Editing a nanobody against a Rhodococcus glycoside hydrolase family 3 protein

The target is a glycoside hydrolase family 3 N-terminal domain-containing protein from Rhodococcus erythropolis, possibly a single domain of it.

Target sequence: MPHSEIARIAAAFVHGVQTSGVAAIAKHFPGFPVLEHDPAAKDTAVGAKGWSTKTLTPFKAVVNAGVSRMMIGPAIVEAVDPTAPTTASSITVRASQEDLGFRGVVGSDDLDSPATARGRAPAETALASLLAGADRLLIPGGDEVATVAKSLAAAAVRNPIVGERLRNAANRVRALVNATDLCDFPGKQKRG

Starting nanobody (VHH): QVQLVESGGGLVQAGGSLRLSCAASGSTSSIDVMGWYRQAPGKQRELVAAIFTNGLTVYGDFVKGRFTISRGNAKNTVYLQMNSLSVEDTAVYYCAAENIYNLDDPIAYWGQGTQVTVSS

Structure prediction before any mutation:
Amino acid sequence: MPHSEIARIAAAFVHGVQTSGVAAIAKHFPGFPVLEHDPAAKDTAVGAKGWSTKTLTPFKAVVNAGVSRMMIGPAIVEAVDPTAPTTASSITVRASQEDLGFRGVVGSDDLDSPATARGRAPAETALASLLAGADRLLIPGGDEVATVAKSLAAAAVRNPIVGERLRNAANRVRALVNATDLCDFPGKQKRG
Amino acid sequence: QVQLVESGGGLVQAGGSLRLSCAASGSTSSIDVMGWYRQAPGKQRELVAAIFTNGLTVYGDFVKGRFTISRGNAKNTVYLQMNSLSVEDTAVYYCAAENIYNLDDPIAYWGQGTQVTVSS
Repeated sequence: MPHSEIARIAAAFVHGVQTSGVAAIAKHFPGFPVLEHDPAAKDTAVGAKGWSTKTLTPFKAVVNAGVSRMMIGPAIVEAVDPTAPTTASSITVRASQEDLGFRGVVGSDDLDSPATARGRAPAETALASLLAGADRLLIPGGDEVATVAKSLAAAAVRNPIVGERLRNAANRVRALVNATDLCDFPGKQKRG
Repeated sequence: QVQLVESGGGLVQAGGSLRLSCAASGSTSSIDVMGWYRQAPGKQRELVAAIFTNGLTVYGDFVKGRFTISRGNAKNTVYLQMNSLSVEDTAVYYCAAENIYNLDDPIAYWGQGTQVTVSS
């Protein structure tokens, strides 16, 4: 399917979903048109074959349509940032914001995938993603969530920079929740 | 191994502006973030602003859009533009350079501090 056709369909989907009060998500930025290896099976770079600036066309369209969330992908896209998995790539996050104008919530993909973690502990992977600009961290498995949360909280206590980044990220997520009115049920009345 | 040299402090009237700069030298390849902290007499040191090598910025809650941190052409220099200053901004401002990605062994380097005094 051509990038321009994907862009048209994706923009229409975003308009339809978000006019209904549901936050749409664009994934997996910056786009992975050809994957030679399963990112969940290998921790090597996933090549950017077939990736070009045209790969961004659908993402530009959904940002122009007002998409609320962007999920950054799991692996290295060498054409964009050869130095880091996309989940830890500040260059990639900045491209979504500066080049495409995205102002919504940036989320990570699964932080425990081999292509993302690359042998690092879950808390290190989570911290790297947070400091690259992700606002919401996807951590599969309930046993890892508590460990990562404790480690990030301890880092925030020791280092106010981590603390302010966490606060900034939480505020951006909270602003999205408030804008979508997801906390209210039909017929619910607020008390005074 | 990392030396930080601050400049730009001084006396300024309330409502005025001041620009601090901090240059890092030495073994800077491991530094992930540079920023500014401040400490008023009798108070704890608090984060003012920080900028990561990747361009991400964070600010202390009290800044409320009045200050802007930026990086110079040489990536080892940071600036803090402080606008709309009030007496409550009077403090010693410290530059810091940190490696914060290592949760087990964080490293921080500190400048000697520069005094900012805001008169009414």

The site is mostly helical. It includes nonpolar target residues such as Leu127, Leu131, Pro160 and Ile161, and polar or charged ones such as Ser90, Arg94, Glu124, Arg158, Asn159, Glu164 and Arg165. Numbering runs sequentially along each chain and follows no antibody scheme.

All structures and binding outcomes here are a model's predictions, not laboratory measurements. Each variant is made from, and compared with, the best design so far, called the template.

The binder's Ala108, in CDR3, has no steady contact with the target. What does A108R do?

Result: Predicted binding is about the same, and the starting design remains the template. Arg108 only grazes the target's Arg158, Asn159 and Pro160, apparently too lightly to matter.

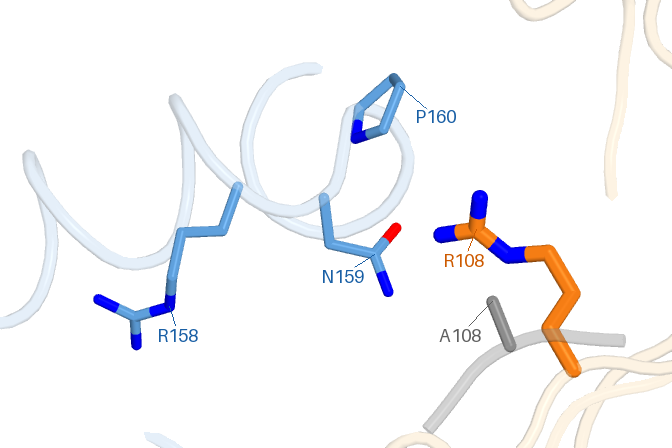
A108R with target Arg158, Asn159 and Pro160; close-ups show the old side chain in gray, the new one in orange and target residues in blue. Each close-up shows one of several predicted models, with close polar atoms joined by dashes; the text goes by what most predictions agree on, which may be fewer bonds.

In CDR2, the binder's Phe52 rests against the target's Leu131 and Ile161. How does F52D fare?

Result: By the model, the variant is about as likely to bind, and it is not kept. Asp52 touches Ile161 but not Leu131. Other contacts rearrange, with binder Leu56 gaining target Ile161 while binder Leu47 loses it, so gains may offset losses.

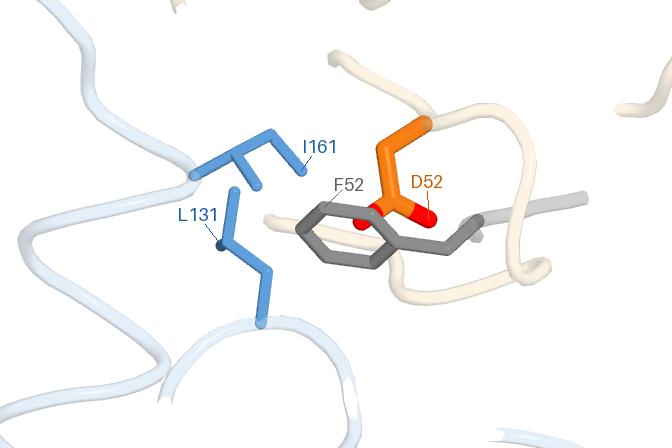
F52D with target Leu131 and Ile161.

What if the same ring, lying against target Leu131 and Ile161, is replaced through F52L?

Result: Predicted binding is stronger, and F52L enters the template. Leu52 retains Leu131, while binder Leu56 reaches target Ile161 and binder Pro106 meets target Arg158. The binder's Leu47 and Ala50 lose contacts. A smaller side chain that is still nonpolar may let its neighbours settle without giving up Leu131, as aspartate does.

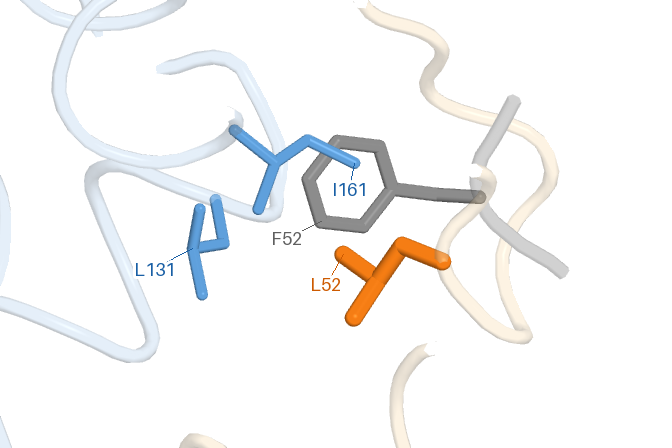
F52L with target Leu131 and Ile161.

The binder's Val58, in CDR2, sits against target Pro160, Ile161 and Glu164. What follows from V58W?

Result: This variant is far less likely to bind, by the model, so valine stays. Trp58 touches target Ile161, Glu164 and Arg165, but binder Asn54 loses its contact with target Ser90 and its hydrogen bonds to Arg94 and Leu131. In this template, fitting the large ring may pull the rest of CDR2 out of place.

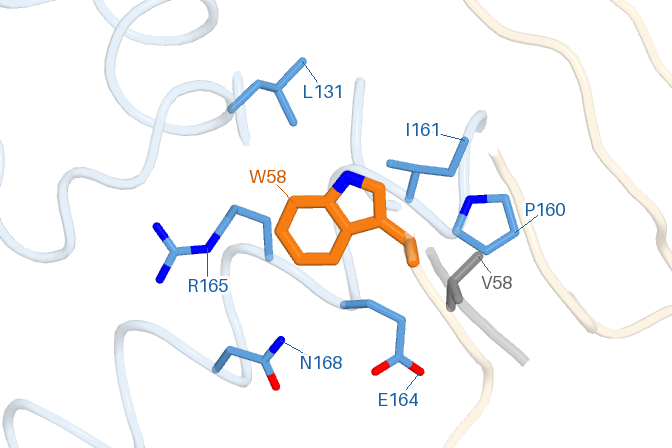
V58W with target residues including Pro160, Ile161, Glu164 and Arg165.

Asn54, in the binder's CDR2, touches target Ser90 and hydrogen-bonds to the backbone of target Leu131, while its own backbone bonds to target Arg94. What is the effect of N54D?

Result: Predicted binding is far weaker, and the template stands. Asp54 merely brushes Ser90, and the hydrogen bonds are gone. Asparagine's amide can donate a hydrogen bond to a backbone carbonyl, whereas the similarly sized aspartate side chain cannot, which probably explains much of the loss.

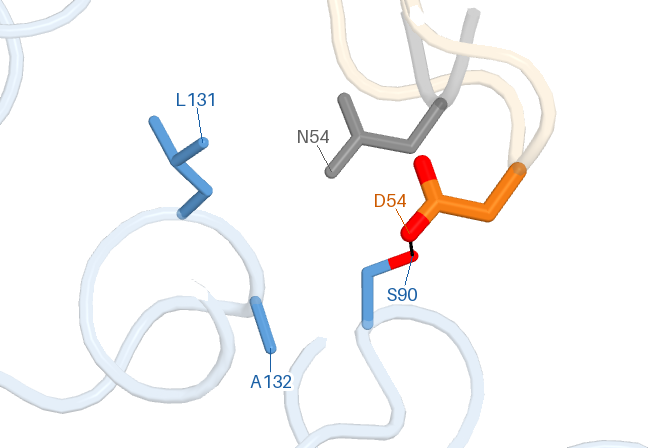
N54D with target Ser90, Leu131 and Ala132.

Leu56, also in the binder's CDR2, lies against target Ile161 and Arg165. How does L56D compare?

Result: The model makes this variant less likely to bind, so leucine is retained. Asp56 finds no steady partner, the binder shifts on the target, and binder Asn54 loses its hydrogen bond to target Leu131. A short, charged side chain seems a poor substitute for leucine's nonpolar contact, even with an arginine in the vicinity.

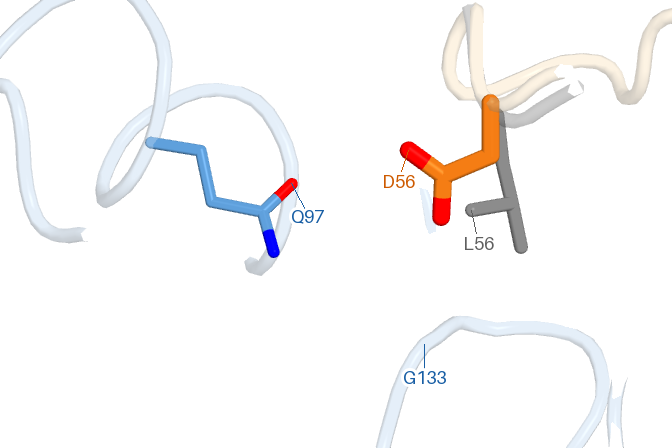
L56D, with the old binder laid onto the new pose and target Gln97 and Gly133 drawn.

In CDR1, the binder's Val33 contacts target Ile161. What happens with V33L?

Result: Stronger binding is predicted, and the template becomes V33L/F52L. Leu33 touches the same Ile161, so the contacts alone do not explain the gain. The longer side chain may simply fill the space more snugly.

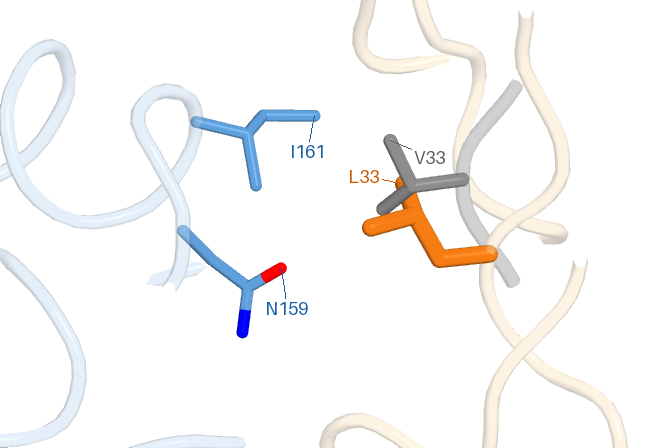
V33L with target Asn159 and Ile161.

The binder's Ala108 still lacks a steady target contact. What does A108R do in the V33L/F52L template?

Result: Here the variant is more likely to bind, by the model, and A108R is carried forward. Arg108 hydrogen-bonds to target Asn159 and to the backbone of target Arg158. Binder Leu33 gains contact with Asn159, and binder Glu98 forms a salt bridge with Arg158, which may ease repulsion between the nearby arginines. Since the same edit makes little difference in the starting design, the intervening edits probably position the arginine to form these bonds.

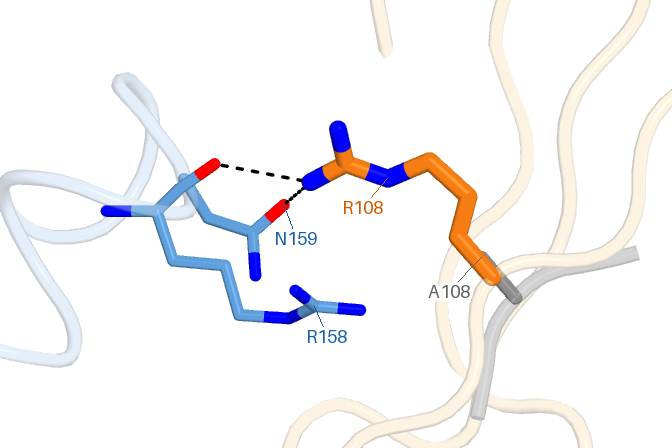
A108R with target Arg158 and Asn159.

Leu103, in the binder's CDR3, meets target Ala123, Glu124 and Leu127. Does L103I change the prediction?

Result: Predicted binding holds roughly level, and leucine stays. Ile103 keeps those partners and adds target Ser151, Leu152 and Ala155, while binder Ile100 loses target Leu131. The changes may cancel, and touching more residues need not mean a better fit.

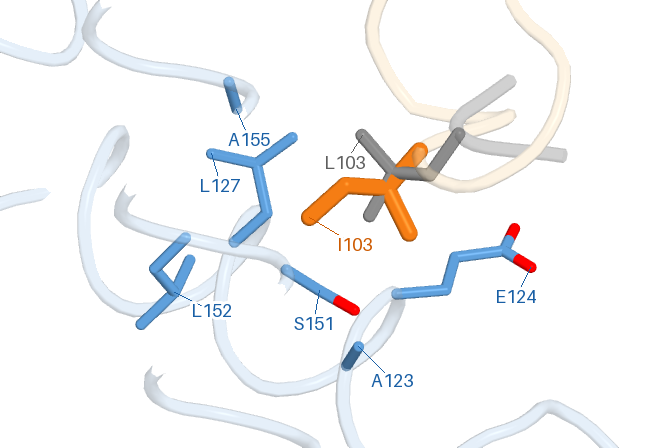
L103I with target Ala123, Glu124, Leu127, Ser151, Leu152 and Ala155.

The binder's Tyr101, in CDR3, covers target Leu127, Ala128 and Leu131. What comes of Y101L?

Result: The modelled likelihood of binding hardly moves, and the template is unchanged. Leu101 keeps Leu127 and Ala128 and trades Leu131 for target Glu124. This stretch of helix seems to accept a sizeable nonpolar side chain with or without a ring.

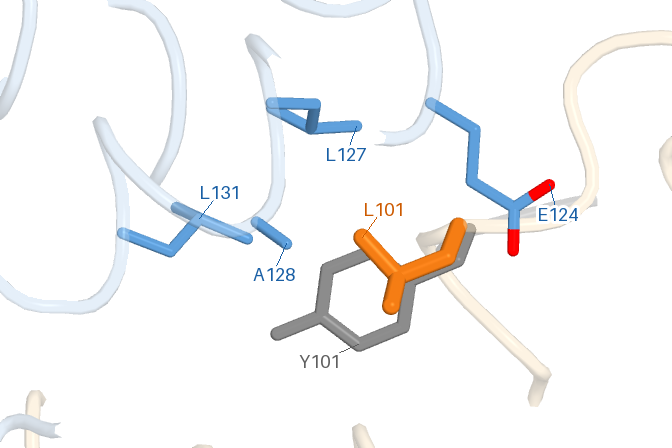
Y101L with target Glu124, Leu127, Ala128 and Leu131.

Ile107, in the binder's CDR3, makes only glancing contact with target Arg158. How does I107E fare?

Result: There is no real change in predicted binding, and the edit is left out. Glu107 also just skims Arg158, with no salt bridge. Opposite charges presumably add little when the side chains scarcely meet.

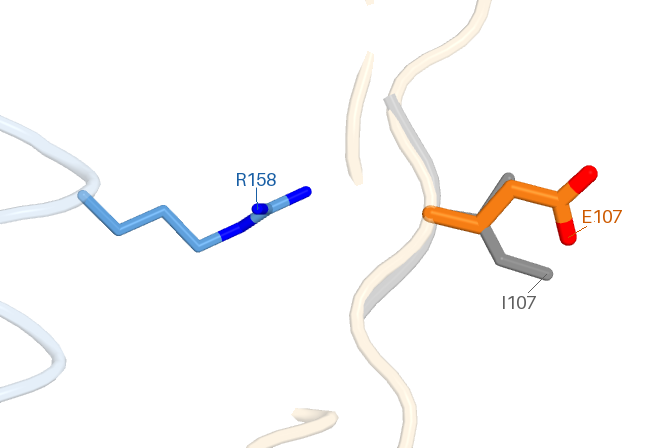
I107E with target Arg158.

The binder's Arg108 hydrogen-bonds to target Asn159 and the backbone of target Arg158, close to that residue's like charge. What does R108N do?

Result: Predicted binding is weaker, so arginine remains. Asn108 has no steady contact, and binder Leu33 loses Asn159. Like alanine, asparagine is probably too short to reach, and removing the charge repulsion does not appear to repay the lost hydrogen bonds.

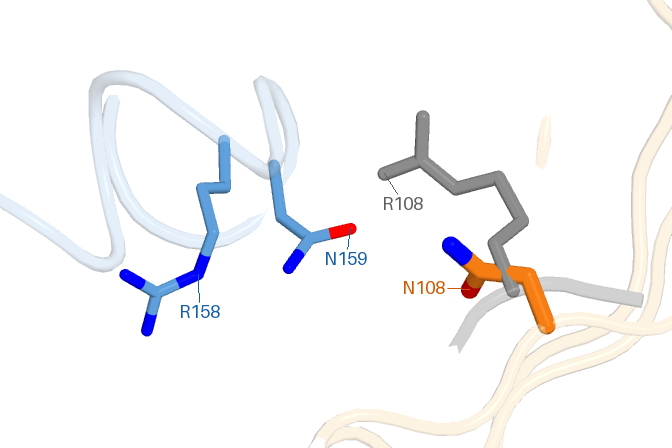
R108N with target Arg158 and Asn159.

Binder Val58 still touches target Pro160, Ile161 and Glu164. What does V58W do in the V33L/F52L/A108R template?

Result: By the model, this variant is about as likely to bind as the template, which keeps its valine. Trp58 has the same partners, and binder Asn54 holds its hydrogen bonds, although binder Leu103 loses target Leu127. This suggests that the earlier penalty comes from disturbing Asn54 more than from bulk itself.

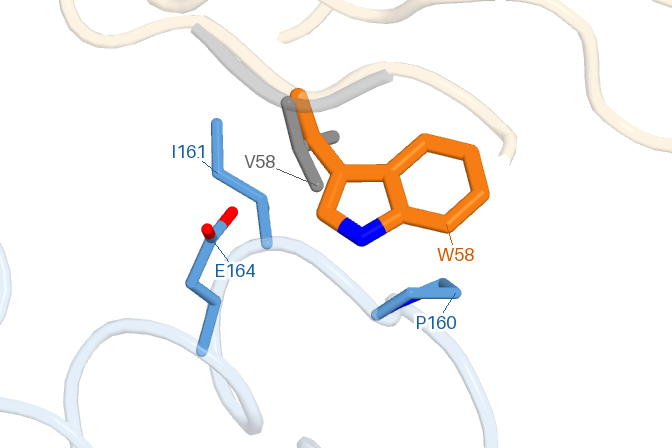
V58W with target Pro160, Ile161 and Glu164.

Y101F removes the hydroxyl from binder Tyr101, which lies over target Leu127, Ala128 and Leu131. What is the outcome?

Result: Predicted binding is essentially unchanged, and tyrosine stays. Phe101 keeps those contacts and adds target Glu124, while binder Leu103 loses Leu127. Together with Y101L, this implies that the hydroxyl contributes little.

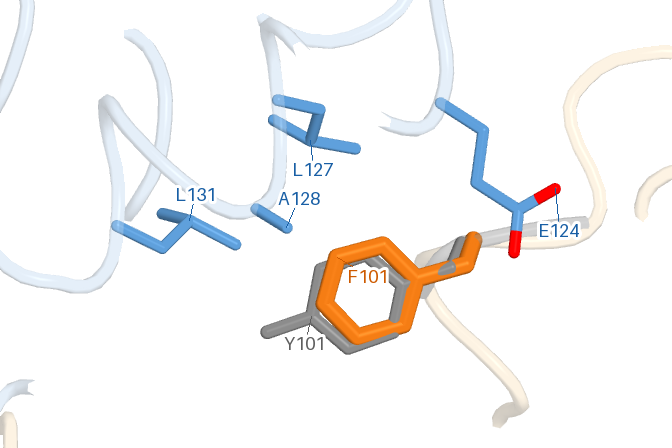
Y101F with target Glu124, Leu127, Ala128 and Leu131.

Ile100, in the binder's CDR3, sits among target Leu131, Asn159 and Val162. What happens with I100Y?

Result: The variant is far less likely to bind, by the model, and isoleucine is kept. The binder cannot be placed reliably on the target, so there are no new contacts to interpret. A plausible reason is that tyrosine's long, rigid ring does not fit the space isoleucine occupies.

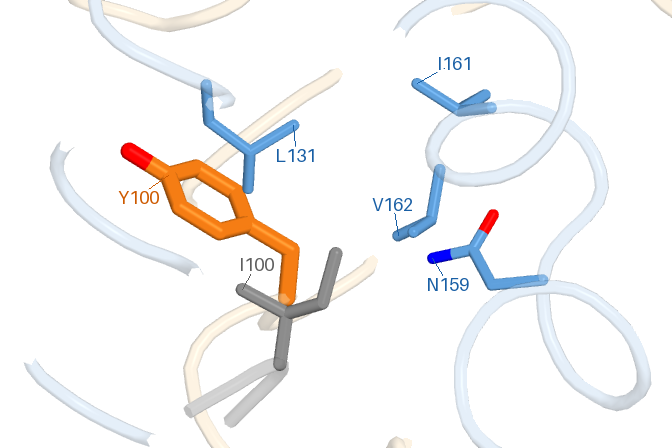
I100Y with target Leu131, Asn159, Ile161 and Val162.

The best design overall is V33L/F52L/A108R. Its predicted binding is far stronger than that of the starting nanobody, though the model is only moderately confident of the interface.

Final sequence: QVQLVESGGGLVQAGGSLRLSCAASGSTSSIDLMGWYRQAPGKQRELVAAILTNGLTVYGDFVKGRFTISRGNAKNTVYLQMNSLSVEDTAVYYCAAENIYNLDDPIRYWGQGTQVTVSS

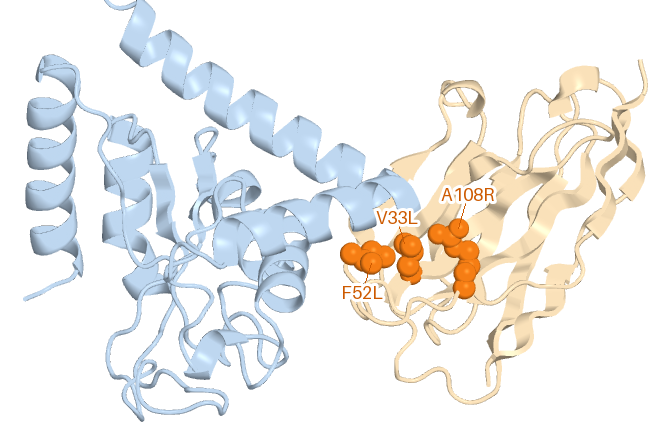
The final complex, with the target in pale blue, the binder in pale orange and the side chains of V33L/F52L/A108R as orange spheres.

Against this target, the predictions favor medium-sized nonpolar side chains over the surface formed by target Leu131, Pro160, Ile161 and Val162. The binder supplies them through Leu33, Leu47, Leu52, Leu56, Val58 and Ile100. Around target Leu127 there is more freedom: binder position 101 accepts tyrosine, phenylalanine or leucine, and position 103 accepts leucine or isoleucine.

They also favor hydrogen bonds flanking that surface. Binder Asn54 bonds to target Arg94 and the Leu131 backbone. In a suitable template, the long Arg108 of the binder reaches target Asn159 and the Arg158 backbone, while binder Glu98 pairs with the charge of Arg158.

The changes to avoid, by the model, are aspartate at binder position 54 or 56, tyrosine at 100 and a short side chain at 108. Tryptophan at 58 is neutral at best, and costly where it comes with the loss of the Asn54 hydrogen bonds, so edits at 58, like those at 108, are best judged in the template that will carry them.